# Remodelling an Antibody Fv Against a LysR-Family Transcriptional Regulator

## Design problem

The target was a LysR-family transcriptional regulator from Betaproteobacteria, or possibly one domain of it. Its binding site posed a mixed chemical problem. Arg35 and Arg51 supplied positive charge, and Gln30, Ser31, Ser34 and Gln39 offered polar groups. Between them lay nonpolar surface from Phe19, Val28, Ala29, Phe49 and Val56. A binder therefore had to satisfy charge and polarity while still burying greasy side chains.

Target sequence: MPSLRQIQYFLTVADLGGFTPAAGALHVAQSALSRQIGQLEDELGFVLFDREPRGVRLTPAGALYRERVASIPATLTAAADEGAQLSRGRPACCGCCIPVPCPSAA

Starting Fv, VH and VL: VH: QVQLQQWGAGLLKPSETLSLTCAVYGVSISSDDWYWIRQPPGKGLEWIGEIYGEGVTEYNPSLKSRVTISVDTSKNQFSLKLSSVTAADTAVYYCARGENTDTAIEPQGLDIWGQGTMVTVSS VL: DIQMTQSPSSLSASVGDRVTITCRASQSVSLFLNWYQQKPGKAPKLLIYAADSLQSGVPSRFSGSGSGTDFTLTISSLQPEDFATYYCQQDYDYPLTFGQGTKLEIK

Residues are numbered sequentially along each chain. The structures and binding effects described here are all computed estimates, and only experiments could confirm them.

In the starting model, VH supplied most of the interface. Asp33 and Glu50 reached target Ser31, and Glu50 also paired with Arg35. Tyr52 covered Ala23, Val28, Ala29 and Gln30. In CDR-H3, Ile105 sat among Phe19, Phe49, Asp50 and Arg51, next to a Glu106–Arg51 salt bridge. VL approached Arg35 through Asp91, Tyr94 and Leu96, and Gln39 through Tyr92 and Asp93. This design was the first reference.

## 1. VH p.Ile105Tyr / VL p.Tyr94Asn / VL p.Leu96Ser

Trial 1 combined one CDR-H3 substitution with two in CDR-L3, and the set ranked worse in the prediction. VH Ile105 had packed against target Phe19, Phe49, Asp50 and Arg51; Tyr105 kept Phe19 and Arg51 but turned to Ile37 and Glu41. VL Asn94 and Ser96 held no steady contact, whereas Tyr94 and Leu96 had both packed on Arg35. The loss of nonpolar contact probably contributed, though the three effects cannot be separated. The reference stayed as it was.

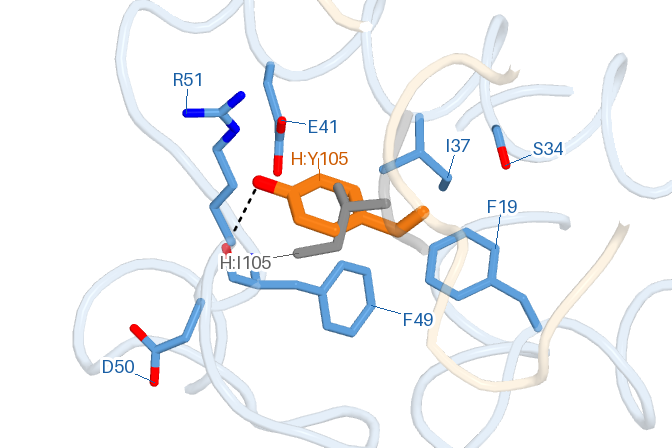
Close-up of VH p.Ile105Tyr, with the old side chain in gray, the new one in orange and target residues, including Phe19, Phe49 and Arg51, in blue. Each close-up shows one of several predicted models, with close polar atoms joined by dashes; the discussion ignores those that don't recur across predictions.

## 2. VL p.Tyr94Leu

Trial 2 changed a CDR-L3 residue facing target Arg35, and computed binding was essentially level with the reference. Tyr94 had packed on Ala32 and Arg35 and hydrogen-bonded to Arg35; Leu94 made only slight contact with Arg35. VL Asp93 also lost its bond to Gln39. The contacts alone would suggest a loss, so they do not explain the result. The substitution was not carried forward.

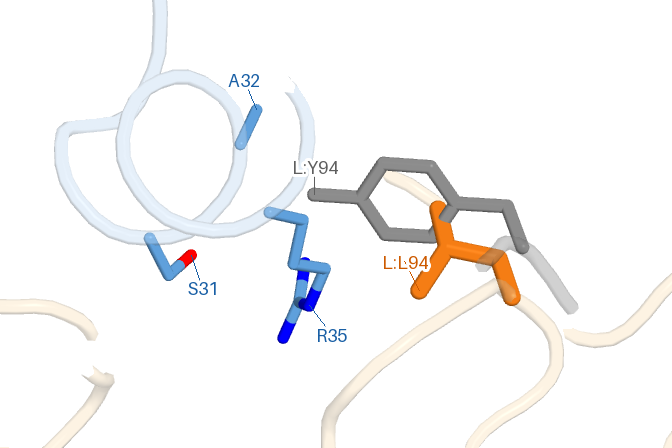
Close-up of VL p.Tyr94Leu with target Ser31, Ala32 and Arg35.

## 3. VH p.Thr103Leu

Trial 3 placed leucine in the part of CDR-H3 near target Gly55, with no clear change in predicted affinity. Thr103 had packed on Gly55; Leu103 spread light contact over Arg51, Glu52, Pro53 and Gly55. Its larger nonpolar side chain perhaps found too little greasy surface to gain from. The reference was retained.

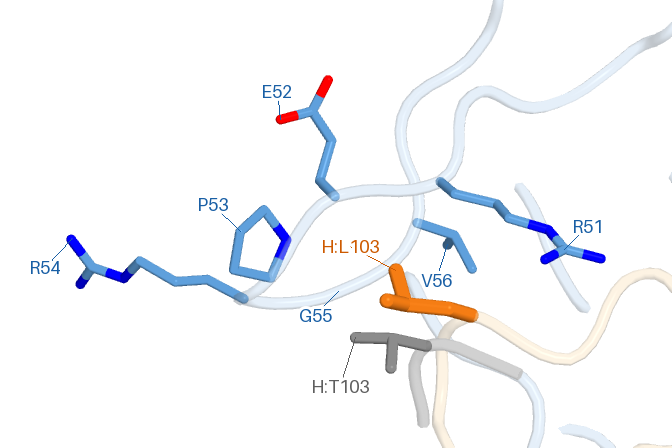
Close-up of VH p.Thr103Leu with target residues Arg51 to Val56.

## 4. VH p.Asp102Glu

Trial 4 lengthened an acidic CDR-H3 side chain beside target Thr20, and the variant ranked on a par with the reference. Asp102 had hydrogen-bonded to both the side chain and the backbone of Thr20. Glu102 kept the charge but only grazed Gly18, Phe19, Thr20, Gly55 and Val56. The extra length may have spoiled the fit for those bonds, yet the prediction registered no clear cost. Asp102 remained.

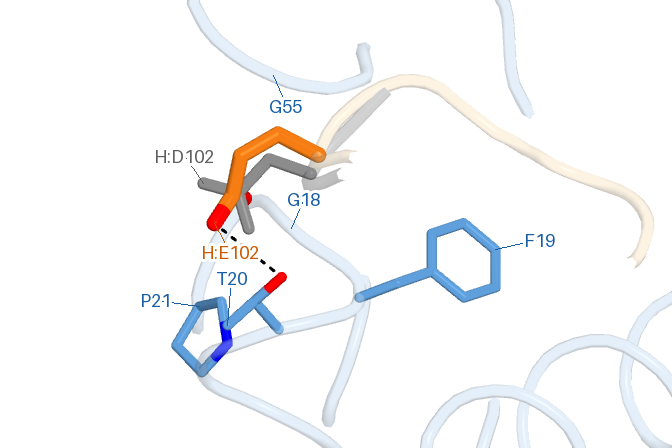
Close-up of VH p.Asp102Glu with target Gly18, Phe19, Thr20, Pro21 and Gly55.

## 5. VH p.Thr101Phe

Trial 5 introduced an aromatic residue into CDR-H3 near target Gln30, and its predicted affinity was much the same. The backbone of residue 101 bonded to Gln30 before and after. That would fit a limited role for the side chain here, although VH Pro107 also lost its packing on Arg35. The reference did not change.

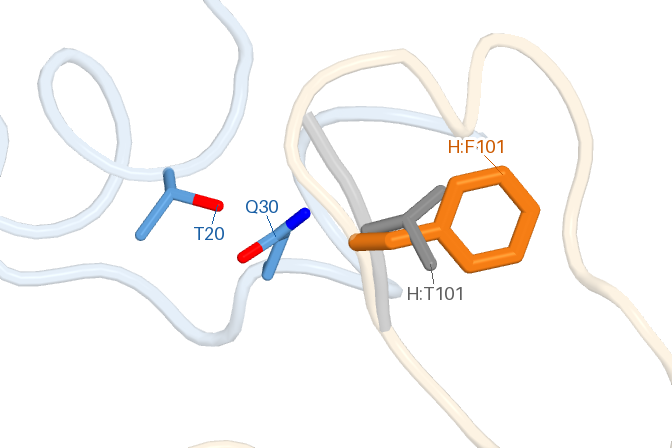
Close-up of VH p.Thr101Phe with target Thr20 and Gln30.

## 6. VH p.Tyr35Trp

Trial 6 exchanged one aromatic residue for another in CDR-H1, and the two designs were nearly tied in the prediction. Tyr35 had hydrogen-bonded to target Arg35, whereas Trp35 touched it only lightly. Elsewhere, the VH Ile105 backbone gained a bond to Ser34, and VH Pro107 packed on Ser31. These gains may have offset the lost bond. Tyr35 was kept.

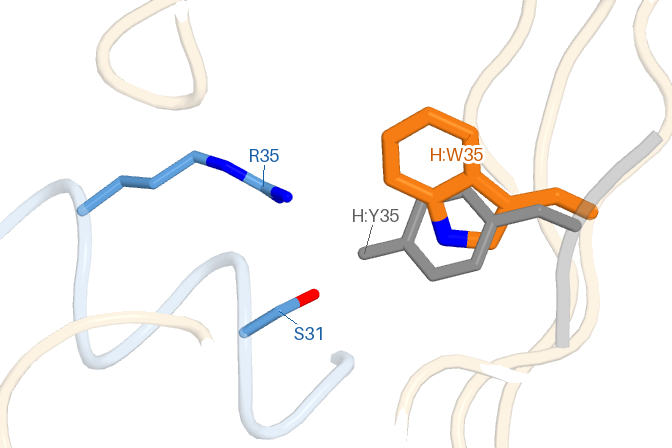
Close-up of VH p.Tyr35Trp with target Ser31 and Arg35.

## 7. VH p.Tyr52Arg

Trial 7 put a positive charge in CDR-H2, over the target's Val28–Ala29 patch, and is expected to hurt binding. Tyr52 had packed on Ala23, Val28, Ala29 and Gln30. Arg52 kept Ala23 and Ala29 and bonded to the backbone of Val28, but VH Val56 lost Val28 and VH Tyr35 lost its bond to Arg35. A charged chain probably suits this nonpolar patch less well than an aromatic ring. The reference stood.

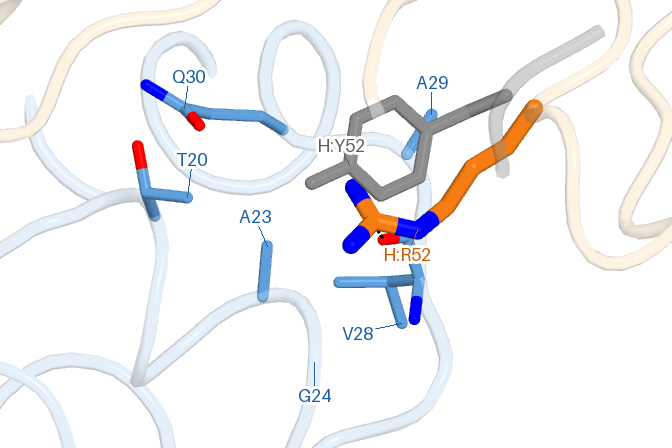
Close-up of VH p.Tyr52Arg with target Thr20, Ala23, Gly24, Val28, Ala29 and Gln30.

## 8. VH p.Tyr35Lys / VL p.Ser30Arg / VL p.Leu96Thr

Trial 8 joined substitutions in CDR-H1, CDR-L1 and CDR-L3, and computed binding went down by a large margin. The model no longer placed the variant reliably, so its new contacts cannot be read. In the reference, VH Tyr35 bonded to target Arg35, VL Leu96 packed on it, and VL Ser30 lay near Asp42. Lysine facing Arg35 could bring repulsion between like charges, but no single substitution can be blamed. None was adopted.

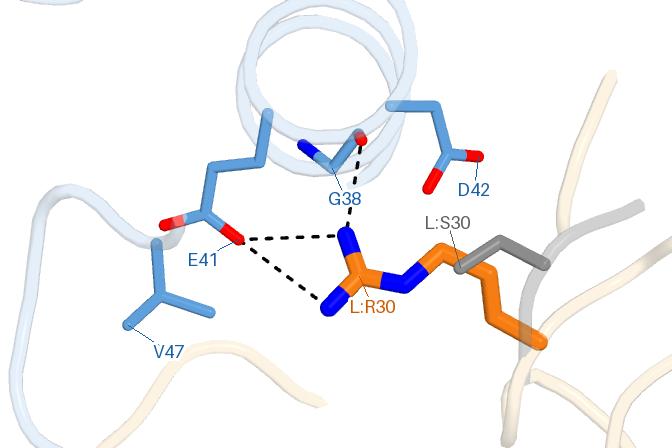
Close-up of VL p.Ser30Arg with target Gly38, Glu41, Asp42 and Val47.

## 9. VH p.Thr103Asn

Trial 9 returned to CDR-H3 position 103, this time with a polar amide, and came out ahead in the prediction. Packing on target Gly55 persisted. The Asn103 side chain bonded to the backbone of Glu52, and its own backbone bonded to Arg51. Nearby, the VH Asp102 backbone gained a bond to Thr20, and VH Ile105 reached Val56. An amide probably suits this polar stretch better than threonine. The variant became the new reference.

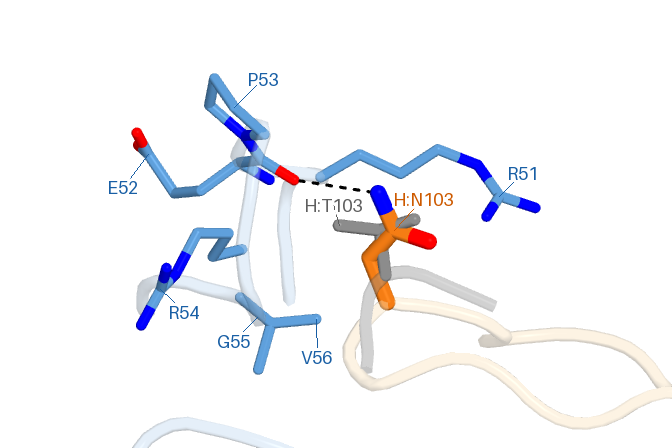
Close-up of VH p.Thr103Asn with target residues Arg51 to Val56.

## 10. VH p.Ile105Thr / VL p.Tyr92Pro / VL p.Asp93Ile

Trial 10 altered the nonpolar CDR-H3 contact and two neighbouring CDR-L3 residues, and ranked far worse. No dependable placement came out of the model. At risk were the packing of VH Ile105 on Phe19, Phe49, Arg51 and Val56, the bonds of VL Tyr92 to Gln39 and Asp42, and the bond of VL Asp93 to Gln39. Losing nonpolar bulk and polar groups together plausibly hurt, but the shares are unknown. The Asn103 design remained the reference.

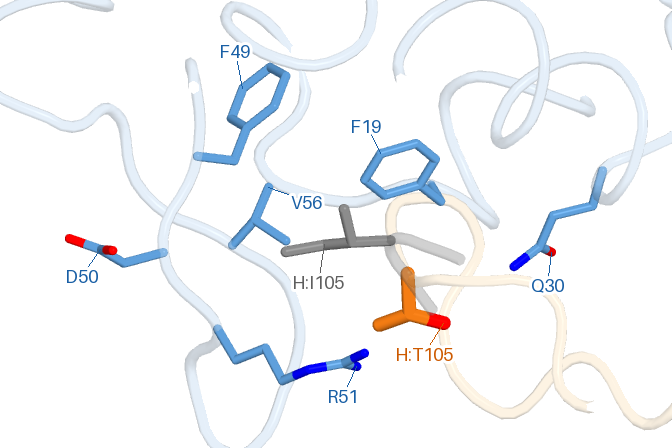
Close-up of VH p.Ile105Thr laid onto the earlier design's pose, with target Phe19, Gln30, Phe49, Asp50, Arg51 and Val56.

## 11. VL p.Asp91Tyr

Trial 11 swapped an acidic CDR-L3 residue for an aromatic one, and predicted affinity decreased. Asp91 had formed a salt bridge with target Arg35; Tyr91 kept only the backbone bond to it. Several CDR-H3 contacts went too, including the Asn103 backbone bond to Arg51. Losing the charge pair, or fitting a bulkier ring, may account for the drop. Asp91 was retained.

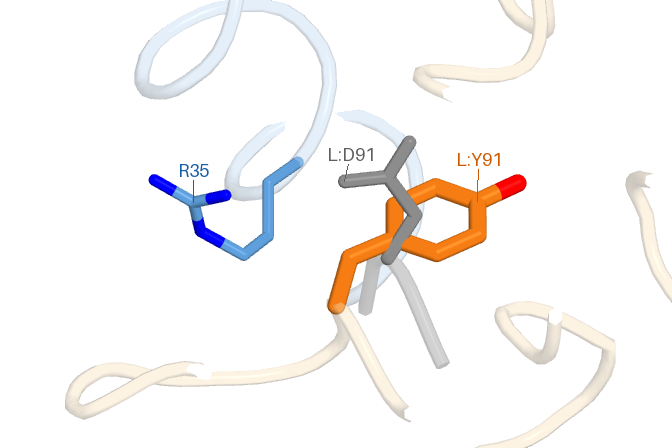
Close-up of VL p.Asp91Tyr with target Arg35.

## 12. VH p.Thr101Glu

Trial 12 brought a negative charge to CDR-H3 position 101, and computed binding went up. The backbone bond to target Gln30 was unchanged, and VH Asn103 gained a hydrogen bond to Arg51. The Glu101 side chain itself showed no new contact, so the explanation is incomplete; an added negative charge may simply suit an arginine-bearing surface. Glu101 joined Asn103 in the new reference.

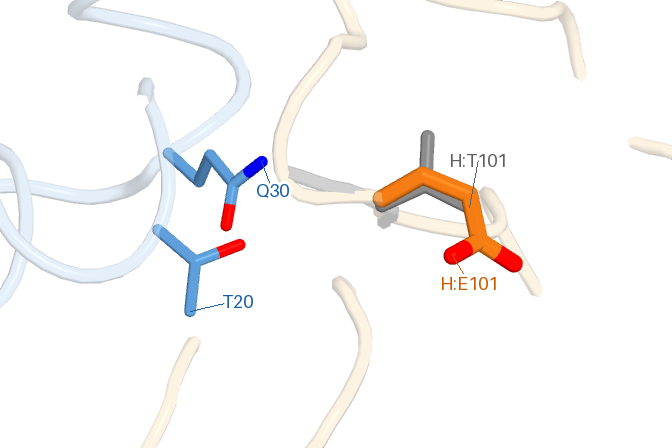
Close-up of VH p.Thr101Glu with target Thr20 and Gln30.

## 13. VH p.Asn103Asp

Trial 13 replaced the amide at position 103 with an acid of similar size, and fell behind in the prediction. Asn103 had bonded to target Arg51 and to the backbone of Glu52; Asp103 kept only its packing on Gly55. The VH Asp102 backbone also lost Thr20. The new negative charge may be unwelcome beside acidic Glu52. Asn103 stayed in the reference.

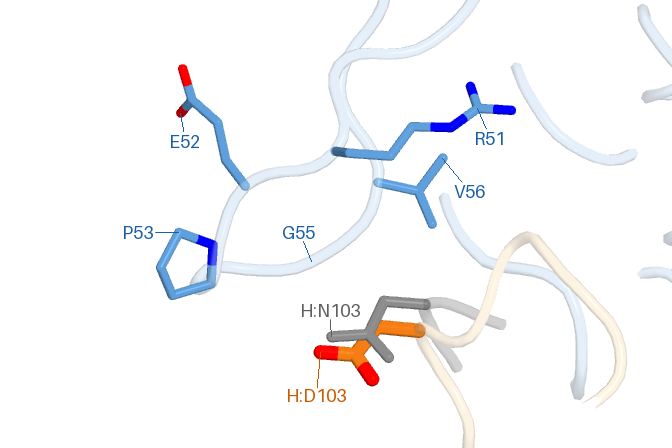
Close-up of VH p.Asn103Asp with target Arg51, Glu52, Pro53, Gly55 and Val56.

## 14. VH p.Asp33Glu

Trial 14 extended an acidic CDR-H1 side chain by one carbon unit, and the ranking barely moved. Asp33 had contacted target Ser31 alone; Glu33 also packed on Ala29 and bonded to the backbone of Gln30 and Ser31. In exchange, VH Tyr35 lost Arg35, VH Glu50 lost Ser31 and VH Tyr52 lost Ala23. The longer reach probably brought gains that these losses cancelled. The reference was unchanged.

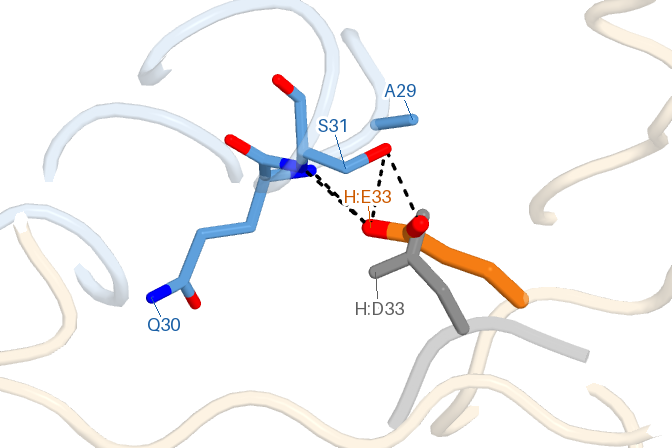
Close-up of VH p.Asp33Glu with target Ala29, Gln30 and Ser31.

## 15. VH p.Asp33Glu / VL p.Asp91Met / VL p.Tyr94Leu

Trial 15 paired the same CDR-H1 substitution with two in CDR-L3, and predicted affinity increased. Glu33 again reached target Ala29, Gln30 and Ser31. Met91 gave up the salt bridge with Arg35 and touched it only lightly, while Leu94 packed on it. VH Glu50 also lost its salt bridge with Arg35, but the VH Glu101 backbone gained Thr20 and the VH Ile105 backbone gained Ser34. Added nonpolar character near Arg35 may have helped; the credit cannot be divided, since Met91 was never tried alone. All three substitutions entered the new reference.

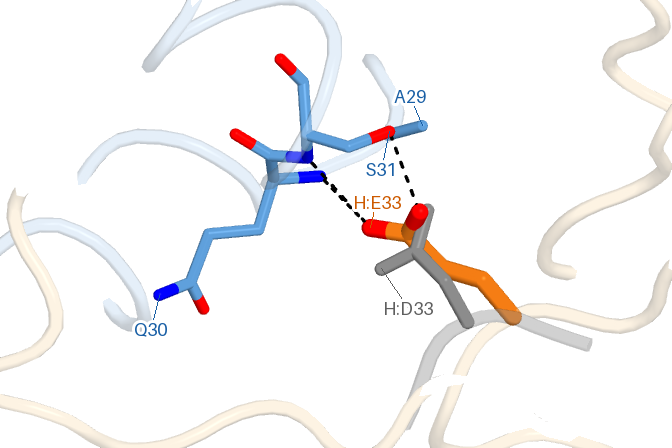
Close-up of VH p.Asp33Glu, as part of the triple substitution, with target Ala29, Gln30 and Ser31.

## 16. VH p.Gly98Glu

Trial 16 added an acidic side chain early in CDR-H3, where glycine had no steady target contact, and made no clear difference to computed binding. Glu98 only brushed target Ser31. VH Pro107 lost its packing on Ser31, and VL Asp93 its bond to Gln39. With so little contact, the new charge probably had little to act on. Gly98 was kept.

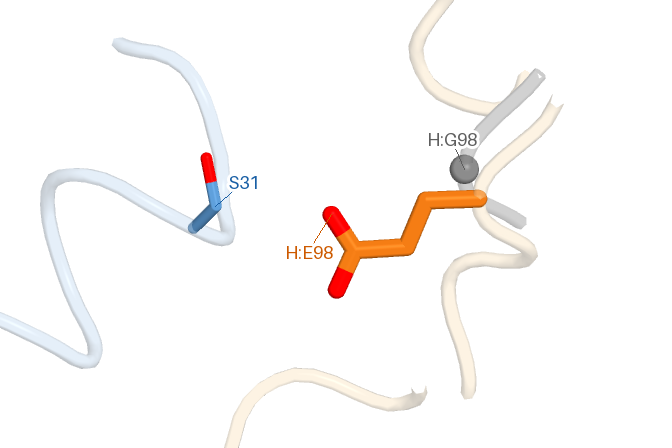
Close-up of VH p.Gly98Glu with target Ser31.

## 17. VL p.Asp93Asn

Trial 17 neutralised an acidic CDR-L3 residue near target Gln39, and the variant ranked about equal to the reference. Asp93 had hydrogen-bonded to Gln39; Asn93 made only light contact with Gln39 and Arg35. The charge therefore seems to matter little here. Asp93 remained.

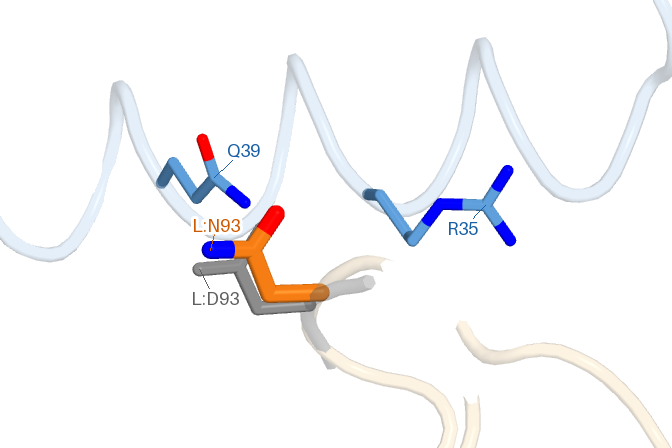
Close-up of VL p.Asp93Asn with target Arg35 and Gln39.

## Final design and what the target favors

The overall best was the design from trial 15, which carried VH Glu33, Glu101 and Asn103 with VL Met91 and Leu94. It is predicted to bind far better than the starting Fv.

Final Fv, VH and VL: VH: QVQLQQWGAGLLKPSETLSLTCAVYGVSISSDEWYWIRQPPGKGLEWIGEIYGEGVTEYNPSLKSRVTISVDTSKNQFSLKLSSVTAADTAVYYCARGENEDNAIEPQGLDIWGQGTMVTVSS VL: DIQMTQSPSSLSASVGDRVTITCRASQSVSLFLNWYQQKPGKAPKLLIYAADSLQSGVPSRFSGSGSGTDFTLTISSLQPEDFATYYCQQMYDLPLTFGQGTKLEIK

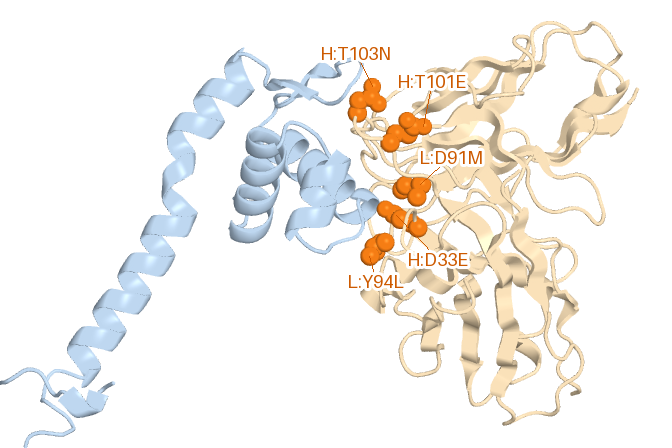
The whole final complex, with the target in pale blue, the binder in pale orange and the side chains that differ from the start as orange spheres.

The predictions favor a CDR-H3 that combines polar and nonpolar contacts. At VH 103, near target Arg51, Glu52 and Gly55, asparagine is preferred: leucine merely matched threonine, and aspartate lost ground to asparagine. At VH 101, glutamate is favored over threonine, while phenylalanine brought no gain. Isoleucine at VH 105 fills the nonpolar pocket around Phe19, Phe49 and Val56; tyrosine and threonine appeared there only in losing combinations, so the case for it is suggestive.

Around Val28 and Ala29, VH 52 should stay aromatic rather than become arginine. VH 33 accepts either acid, with glutamate reaching further along Gln30 and Ser31. VH 35 tolerates tryptophan, but lysine facing Arg35 is a doubtful choice, having been tried only within a failed combination.

On the VL side, tyrosine at 91 is best avoided. Methionine there, with leucine at 94, belonged to the winning set, so a salt bridge from VL 91 to Arg35 does not appear essential. Leucine at 94 was neutral alone. Position 93 accepts aspartate or asparagine. Keeping Tyr92 and Leu96 is prudent, though their replacements were never isolated. VH Glu106, which pairs with Arg51, was never varied, so its importance rests on the modelled contact alone.